# Shaping a nanobody against a death-on-curing family toxin

The surface this nanobody covers is mostly helical, with a patch of leucines bordered by acidic and polar side chains. It belongs to a death-on-curing family toxin from a type II toxin-antitoxin system of an uncultured Fretibacterium species, and the sequence may be just one domain of that protein.

Target sequence: MSSQGIEWLDEEAILDAVLLLQEQYAGDPIGIINLNPIGYVANLAAVSHYYGSDILALAAVIGRSIIQGHPLQDGNKRLGILLMTLFLSENGLRLQASEKEIAETALSLARGTLDFNGLRSWLEAHTCREKIFSEEEG

Starting nanobody: EVQLQASGGGLVQPGGSLRLSCAASGITFSPYLMSWYRQAPGKQREVVATISNLGETNYQDSVEGRFTISRDMAKNTVYLQMNSLKPEDTAVYFCNAKVLSKRLSDYWGQGTQVTVSS

Co-folded model of the target and the binder:
């Protein structure tokens, strides 16, 4: 399953992200109301062949699945952004955009005015490699 | 090893200001969330302010408008500017860094005392 060299988000990582949001936004109703989008993201490796090793496409699937799947009572845009950021980071990439740009993109996903290809293109324009002295040698 | 060093506490009069800082060392990754918490004697530790690695901030209602959290990503340092201090702000203040990798990891600094007293 995870032998493609991709670092996947498992269910524990996703639930940890929800706990982080509950602490970050104390007082907001951050609570799980539907586990299905979480389960889908946690098992994304099972369908990864549709995306090859395209980290940006996989991040886009994660973000869109969470934001549009509404696993939480509130905070779904925040969770989607957090999980995309985590997935990119675990795979050697860093999201590089202002808070305003990210909020606007998340809203467009939630409204359905930004589609999968648009999100992937946006990520391509707004990600960079982590500091990687070891990669330069390899 | 990861270490968070908080500083900047002290004794101030009501209405005064303090600036707390917390530098993280031994971190090879940027925390997703850095936060300030406080704990008054006999009370539970509570979140005061948070700032994400994307710059999004959130504040406890009782401090909003008076406190400002900021971070310097290059120095892995988080700051809390505390203005218009009140006696009820008296507490030990702790910084926290949350790193998400395979699991959520919490790193806590040692506290710095803030005392607001006439």
């Amino acid at each position: 399953m995870s032998s493609q060299g991709i670092e996947w988000l498992d269910e524990e990582a996703i639930l940890d992200a929800v706990l982080l949001l509950q602490e970050q936004y104390a007082g907001d109703p951050i609570g799980i109301i539907n586990l299905n989008p979480i389960g889908y993201v946690a098992n994304l490796a099972a369908v990864s062949h549709y995306y090859g090793s395209d980290i940006l496409a996989l991040a886009a699937v994660i973000g869109r699945s969470i934001i549009q799947g509404h696993p939480l009572q509130d905070g779904n845009k925040r969770l989607g952004i957090l999980l995309m950021t985590l997935f990119l980071s675990e795979n050697g990439l860093r999201l590089q955009a202002s808070e305003k740009e990210i909020a606007e993109t998340a809203l467009s996903l939630a409204r359905g005015t930004l589609d999968f290809n648009g999100l992937r293109s946006w990520l391509e324009a707004h990600t960079c490699r982590e500091k990687i002295f070891s990669e330069e040698e390899g | 090893e990861v270490q968070l060093q908080a500083s900047g506490g002290g004794l101030v009069q009501p209405g005064g200001s303090l600036r707390l800082s917390c530098a993280a060392s031994g971190i090879t990754f940027s925390p997703y969330l850095m936060s300030w918490y406080r704990q008054a004697p006999g009370k539970q530790r509570e979140v005061v302010a948070t700032i994400s690695n994307l710059g999004e901030t959130n504040y406890q209602d009782s401090v909003e408008g008076r406190f400002t959290i900021s971070r310097d990503m290059a120095k892995n340092t988080v700051y809390l500017q505390m203005n218009s201090l009140k006696p009820e702000d008296t507490a030990v203040y702790f910084c926290n860094a949350k790193v998400l990798s395979k699991r959520l990891s919490d790193y806590w600094g040692q506290g710095t005392q803030v005392t607001v007293s006439s």

All structures and binding effects described here are inferred by computation, not observed in an experiment. Residues are numbered sequentially along each chain, without an antibody numbering scheme. Each candidate makes one or more swaps in the running best, initially the starting nanobody, and is compared with it.

## 1. L104Y

Binder L104, in CDR3, rests against target D16 and L20, and its backbone hydrogen-bonds to D16. With tyrosine here, the candidate is predicted to bind far more weakly, so the starting design stays.

No reliable bound arrangement emerges, leaving no new contacts to read. Perhaps the long, rigid ring cannot fit against the helix while keeping that backbone bond.

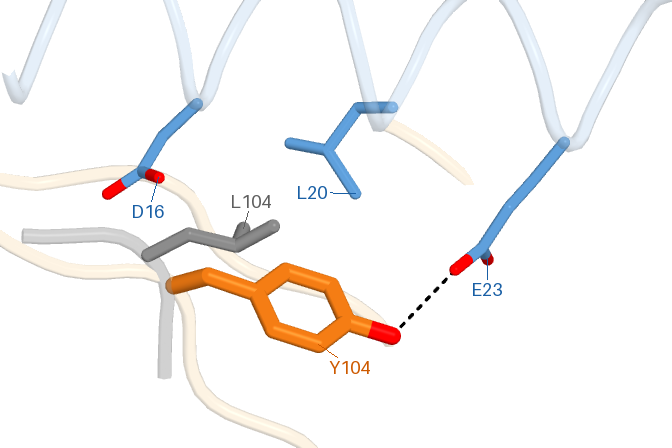
L104Y is shown with target D16, L20 and E23, with the old side chain gray, the new one orange and target residues blue. The close-ups each come from a single predicted structure, whose polar contacts are dashed; a bond that most other predictions lack is treated as absent in the text.

## 2. Y32G/L54W

Y32 in CDR1 lies against target L82, while L54 in CDR2 only grazes target A97, E99 and I102. Together, the swaps are predicted to stabilize the complex, and this becomes the running best.

G32 just brushes target L20, but W54 settles onto target I81, L82, T85 and I102. Binder P31 now meets target T85 and L86, and binder E56 forms a salt bridge with target R78. Some contacts go, including the hydrogen bond from binder Y37 to target E23. A broad indole covering a largely nonpolar patch is the likeliest benefit, though this pair cannot separate the two effects.

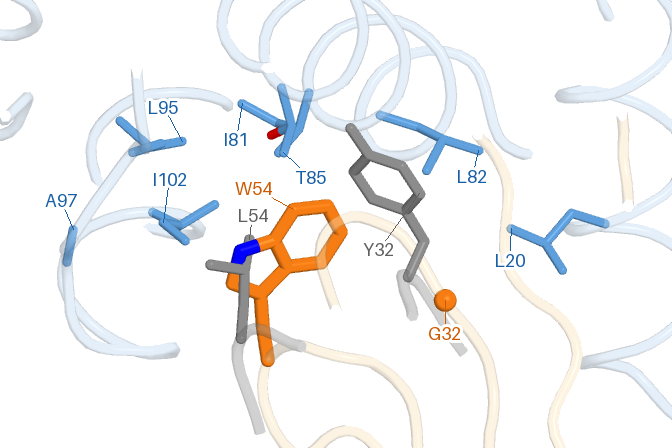
Y32G/L54W appears with target L20, I81, L82, T85, L95, A97 and I102.

## 3. L100I/K102W

Both positions are in CDR3. L100 nestles among target D16, A17, L20, L82 and L86. K102 makes a salt bridge with target E7 and a backbone hydrogen bond to target E90. Predicted binding is much weaker after the swaps, and neither is kept.

The complex cannot be modelled with confidence. Isoleucine branches close to the backbone and may fit the leucine's niche poorly, while tryptophan puts uncharged bulk beside acidic residues. Either could be responsible.

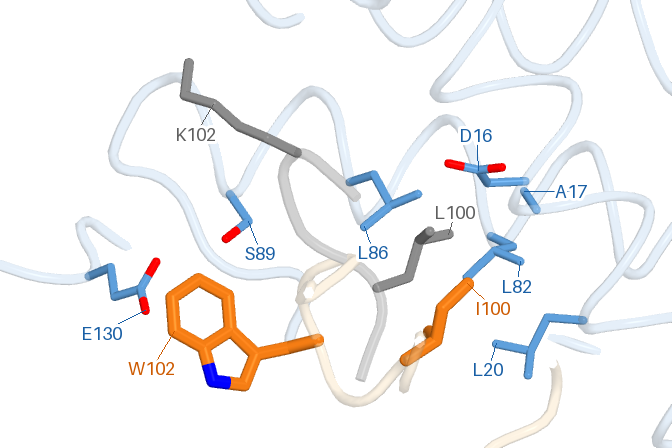
L100I/K102W is drawn beside target D16, A17, L20, L82, L86, S89 and E130.

## 4. K98S/L104M

In CDR3, K98 lies along target L20 and E23, and L104 still contacts target D16 and L20. This pair is predicted to destabilize the complex severely and is dropped.

Again there is no trustworthy bound structure. Serine lacks lysine's reach and charge, and methionine is more flexible than leucine. Both alter how target L20 is covered, a plausible explanation that does not single out either swap.

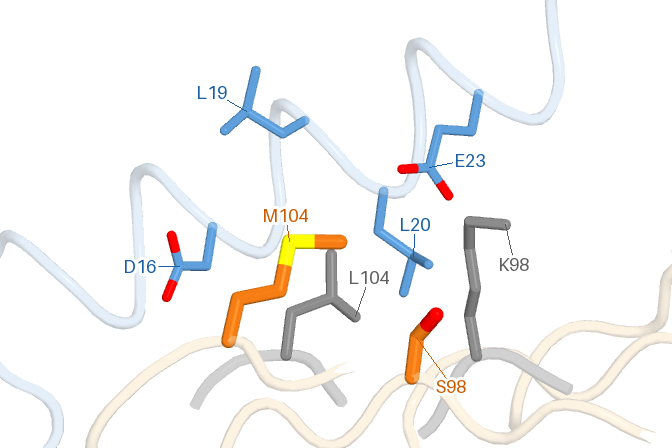
K98S/L104M is shown near target D16, L19, L20 and E23.

## 5. S101L

S101, in CDR3, makes only glancing contact with target L86 and E90. The leucine version is predicted to bind more weakly, so serine stays.

L101 skims the same residues, and binder E56 picks up packing against target Y25. These contacts don't explain the loss, although a greasy side chain left mostly unburied would offer little benefit.

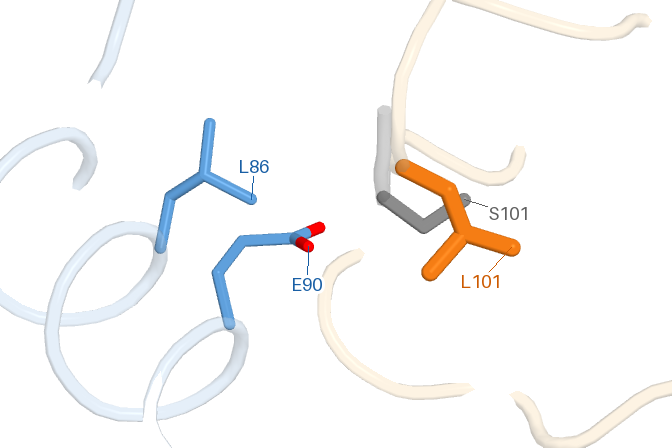
S101L appears beside target L86 and E90.

## 6. S52A/E56D

In CDR2, S52 sits at the edge of target Q24, while E56 hydrogen-bonds to Q24 and pairs with target R78. The swaps are predicted to destabilize the complex and are not carried forward.

A52 remains marginal. D56 keeps the salt bridge but loses the hydrogen bond, and binder W54 no longer packs against target I102. Aspartate, a carbon shorter, may be unable to serve both partners, though the alanine could also contribute.

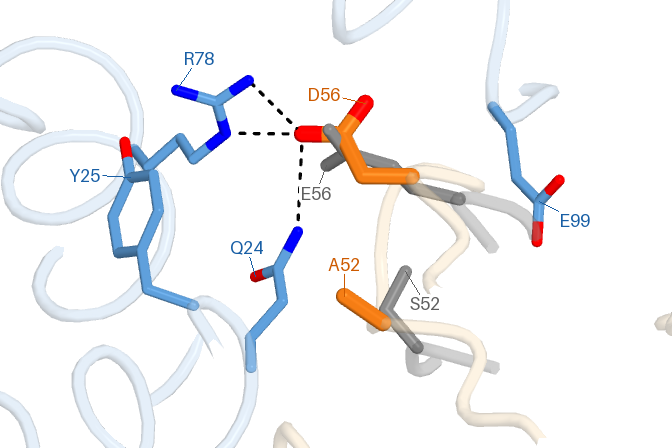
S52A/E56D is drawn with target Q24, Y25, R78 and E99.

## 7. L100V

This swap changes only the CDR3 leucine that contacts target D16, A17, L20, L82 and L86. Weaker binding is predicted, and the running best keeps L100.

V100 touches target A13, D16 and L86 but gives up A17, L20 and L82. New contacts from binder E56 to target Q24 and Y25 apparently do not compensate. Valine is probably too short to span the hydrophobic patch.

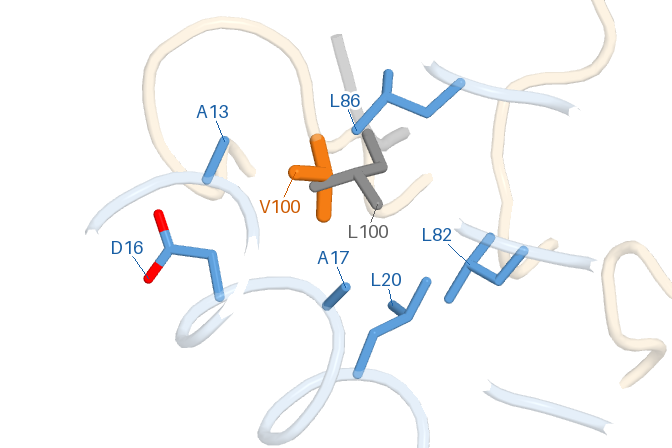
L100V is shown among target A13, D16, A17, L20, L82 and L86.

## 8. S30G

S30, in CDR1, lightly brushes target T85, S89 and R94. With glycine, predicted binding is essentially unchanged, and the running best stands.

G30 has no persistent contact with the target, which suggests that the serine side chain contributes little at this rim.

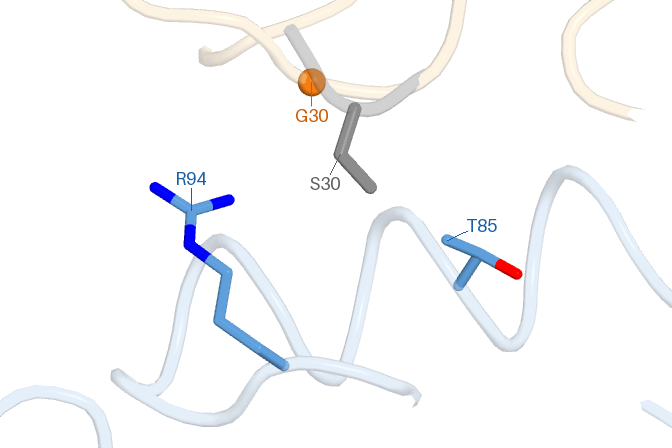
S30G appears near target T85 and R94.

## 9. K102H

K102 in CDR3 pairs with target E7 and uses its backbone to hydrogen-bond to target E90. The histidine candidate is predicted to bind about as tightly, so lysine is retained.

H102 loses the salt bridge, keeps the backbone bond and adds a side-chain hydrogen bond to target E90. Binder Y37 also regains its bond to target E23. This looks like an even trade of polar interactions.

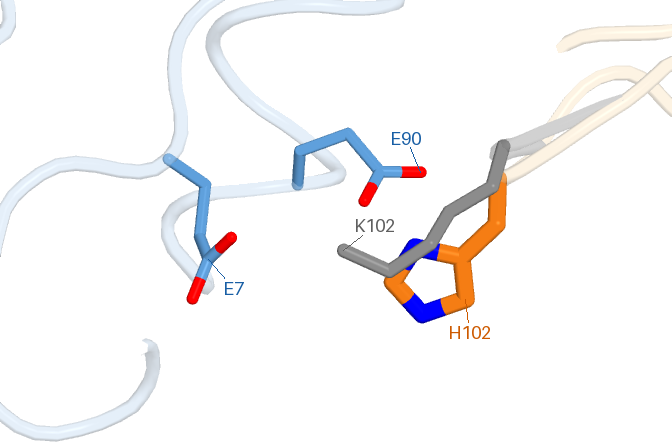
K102H is drawn with target E7 and E90.

## 10. T50D/R103Y

T50 in CDR2 is only just in contact with target Q24. R103 in CDR3 lies against target E12 and forms salt bridges with E12 and D16. A large destabilization of the complex is predicted, and both swaps are discarded.

No dependable binding geometry results. Charge offers a possible reason: tyrosine cannot replace arginine's salt bridges, and aspartate adds negative charge facing an already acidic helix.

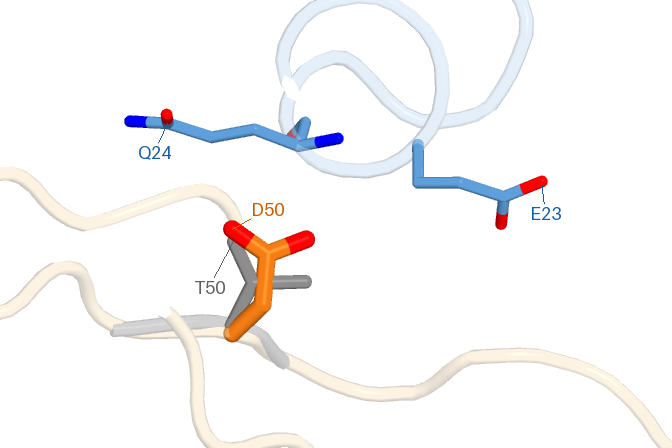
T50D is shown near target E23 and Q24, with the variant laid onto the earlier design's pose.

## 11. S30G/S52N

Both serines make faint contacts, S30 in CDR1 with target T85, S89 and R94, and S52 in CDR2 with target Q24. This candidate is predicted to bind more tightly and takes over as the running best.

G30 only skims target S89, whereas N52 packs against target Q24. Binder E56 gains packing with target Y25 and E99, and binder N58 with Y25, while binder K102 loses its backbone bond to target E90. Because S30G alone made no real difference in the same background, the longer asparagine probably supplies the gain.

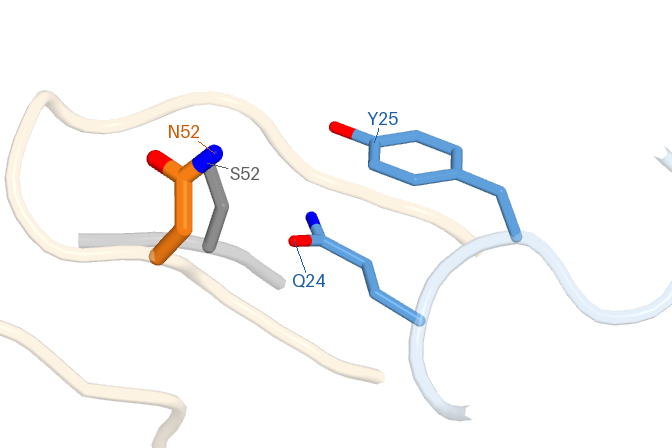
S52N appears with target Q24 and Y25.

## 12. E56D/K102R

E56 in CDR2 now hydrogen-bonds to target Y25, pairs with R78, and packs against Y25 and the like-charged E99. K102 in CDR3 is only loosely near target E7, A13, D16 and E90. The candidate is predicted to bind much more weakly and is set aside.

R102 forms salt bridges with target E7 and E90, which looks attractive. But D56, while keeping R78, loses target Y25 and remains near the negative charge of E99. Both candidates containing E56D fare worse, hinting that glutamate's length matters, although that swap is never tested alone.

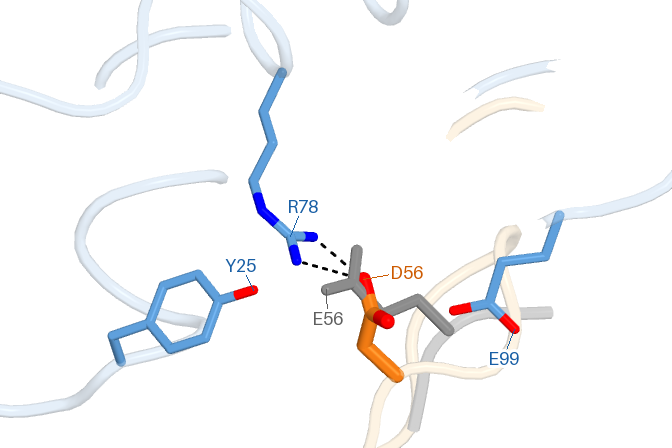
E56D is drawn beside target Y25, R78 and E99.

## 13. E56H/R103D

E56 in CDR2 engages target Y25, R78 and E99, and R103 in CDR3 pairs with target E12 and D16. Replacing both is predicted to destabilize the complex greatly, so the running best is unchanged.

The modelled placement is too uncertain to yield contacts. Histidine removes the negative partner of target R78, and aspartate at binder position 103 would turn attraction into repulsion. Either could account for the result.

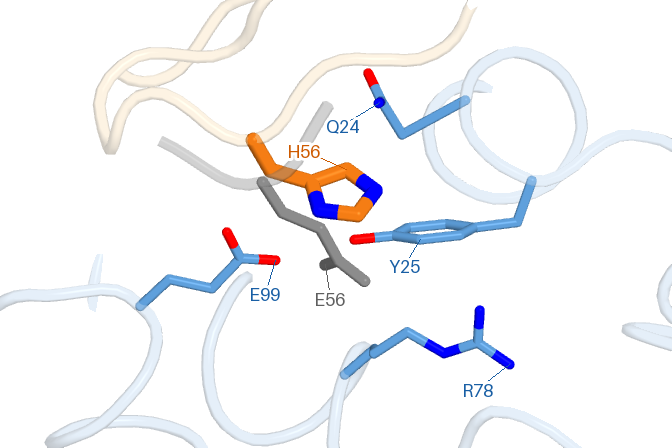
E56H is shown with target Q24, Y25, R78 and E99.

## 14. G32Y

G32 in CDR1 hardly reaches target L20, and this swap restores the original tyrosine. Tighter binding is predicted, making this the running best.

Y32 also has little contact with L20, so the notable changes lie elsewhere. Binder F29 now packs against target R94 and E130, and binder L104 against target L20, while binder W54 and E56 shed some packing. Tyrosine may act indirectly by supporting the loop's shape. The result also suggests that L54W drove the gain in candidate 2.

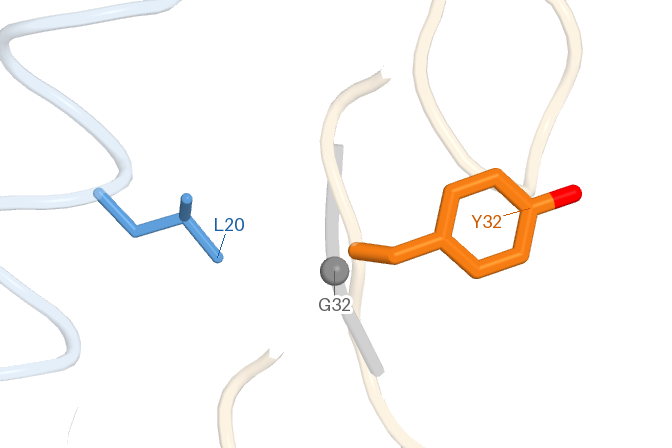
G32Y appears next to target L20.

## 15. N58T

N58, in CDR2, hydrogen-bonds to the backbone of target Q24. Threonine here is predicted to stabilize the complex, and the swap is kept.

T58 exchanges that bond for packing against target Q24 and Y25. Its compact, methyl-bearing side chain may suit the surface beside the aromatic ring better than an amide does.

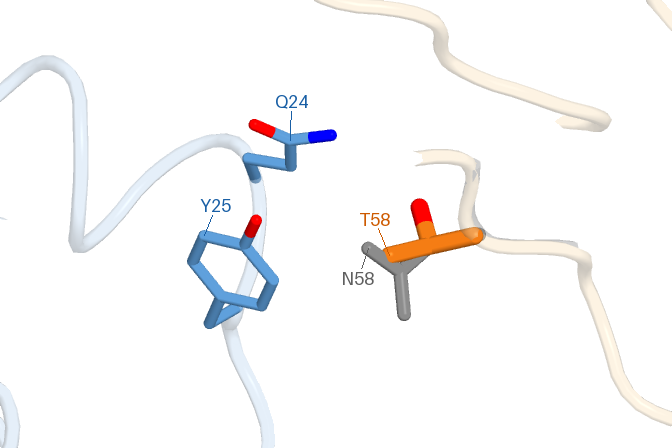
N58T is drawn with target Q24 and Y25.

## The resulting design and what the target favors

Candidate 15 is the best design overall, carrying S30G/S52N/L54W/N58T. It is predicted to bind far more tightly than the starting nanobody, with a confidently modelled interface.

Final nanobody: EVQLQASGGGLVQPGGSLRLSCAASGITFGPYLMSWYRQAPGKQREVVATINNWGETTYQDSVEGRFTISRDMAKNTVYLQMNSLKPEDTAVYFCNAKVLSKRLSDYWGQGTQVTVSS

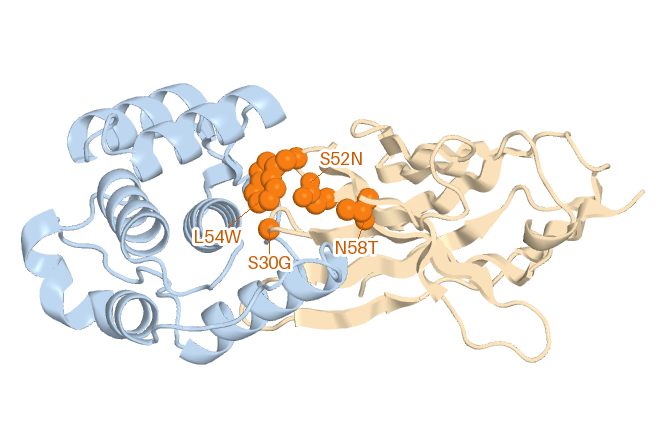
The whole final complex is shown with the target pale blue, the binder pale orange and the side chains that differ from the start as orange spheres.

The predictions favor well-fitted hydrophobic cover of the target's helices. That means a large aromatic at binder position 54 over target I81, L82, T85 and I102, and leucines at binder positions 100 and 104 around target L20. Binder F29, P31 and L33 extend the packing, and tyrosine is preferred to glycine at 32 despite little direct contact.

Around target Q24 and Y25, the models favor compact polar side chains, namely binder T50, N52 and T58. They also support keeping binder E56 opposite target R78, K98 opposite target E23, and R103 near target E12 and D16, though the evidence for those charges comes from paired swaps. Binder positions 30 and 102 tolerate glycine and histidine, respectively.

The predictions argue against shortening binder L100, putting tyrosine at 104 or leucine at 101 and, less certainly, shortening E56 or presenting more negative charge to the target's acidic helix.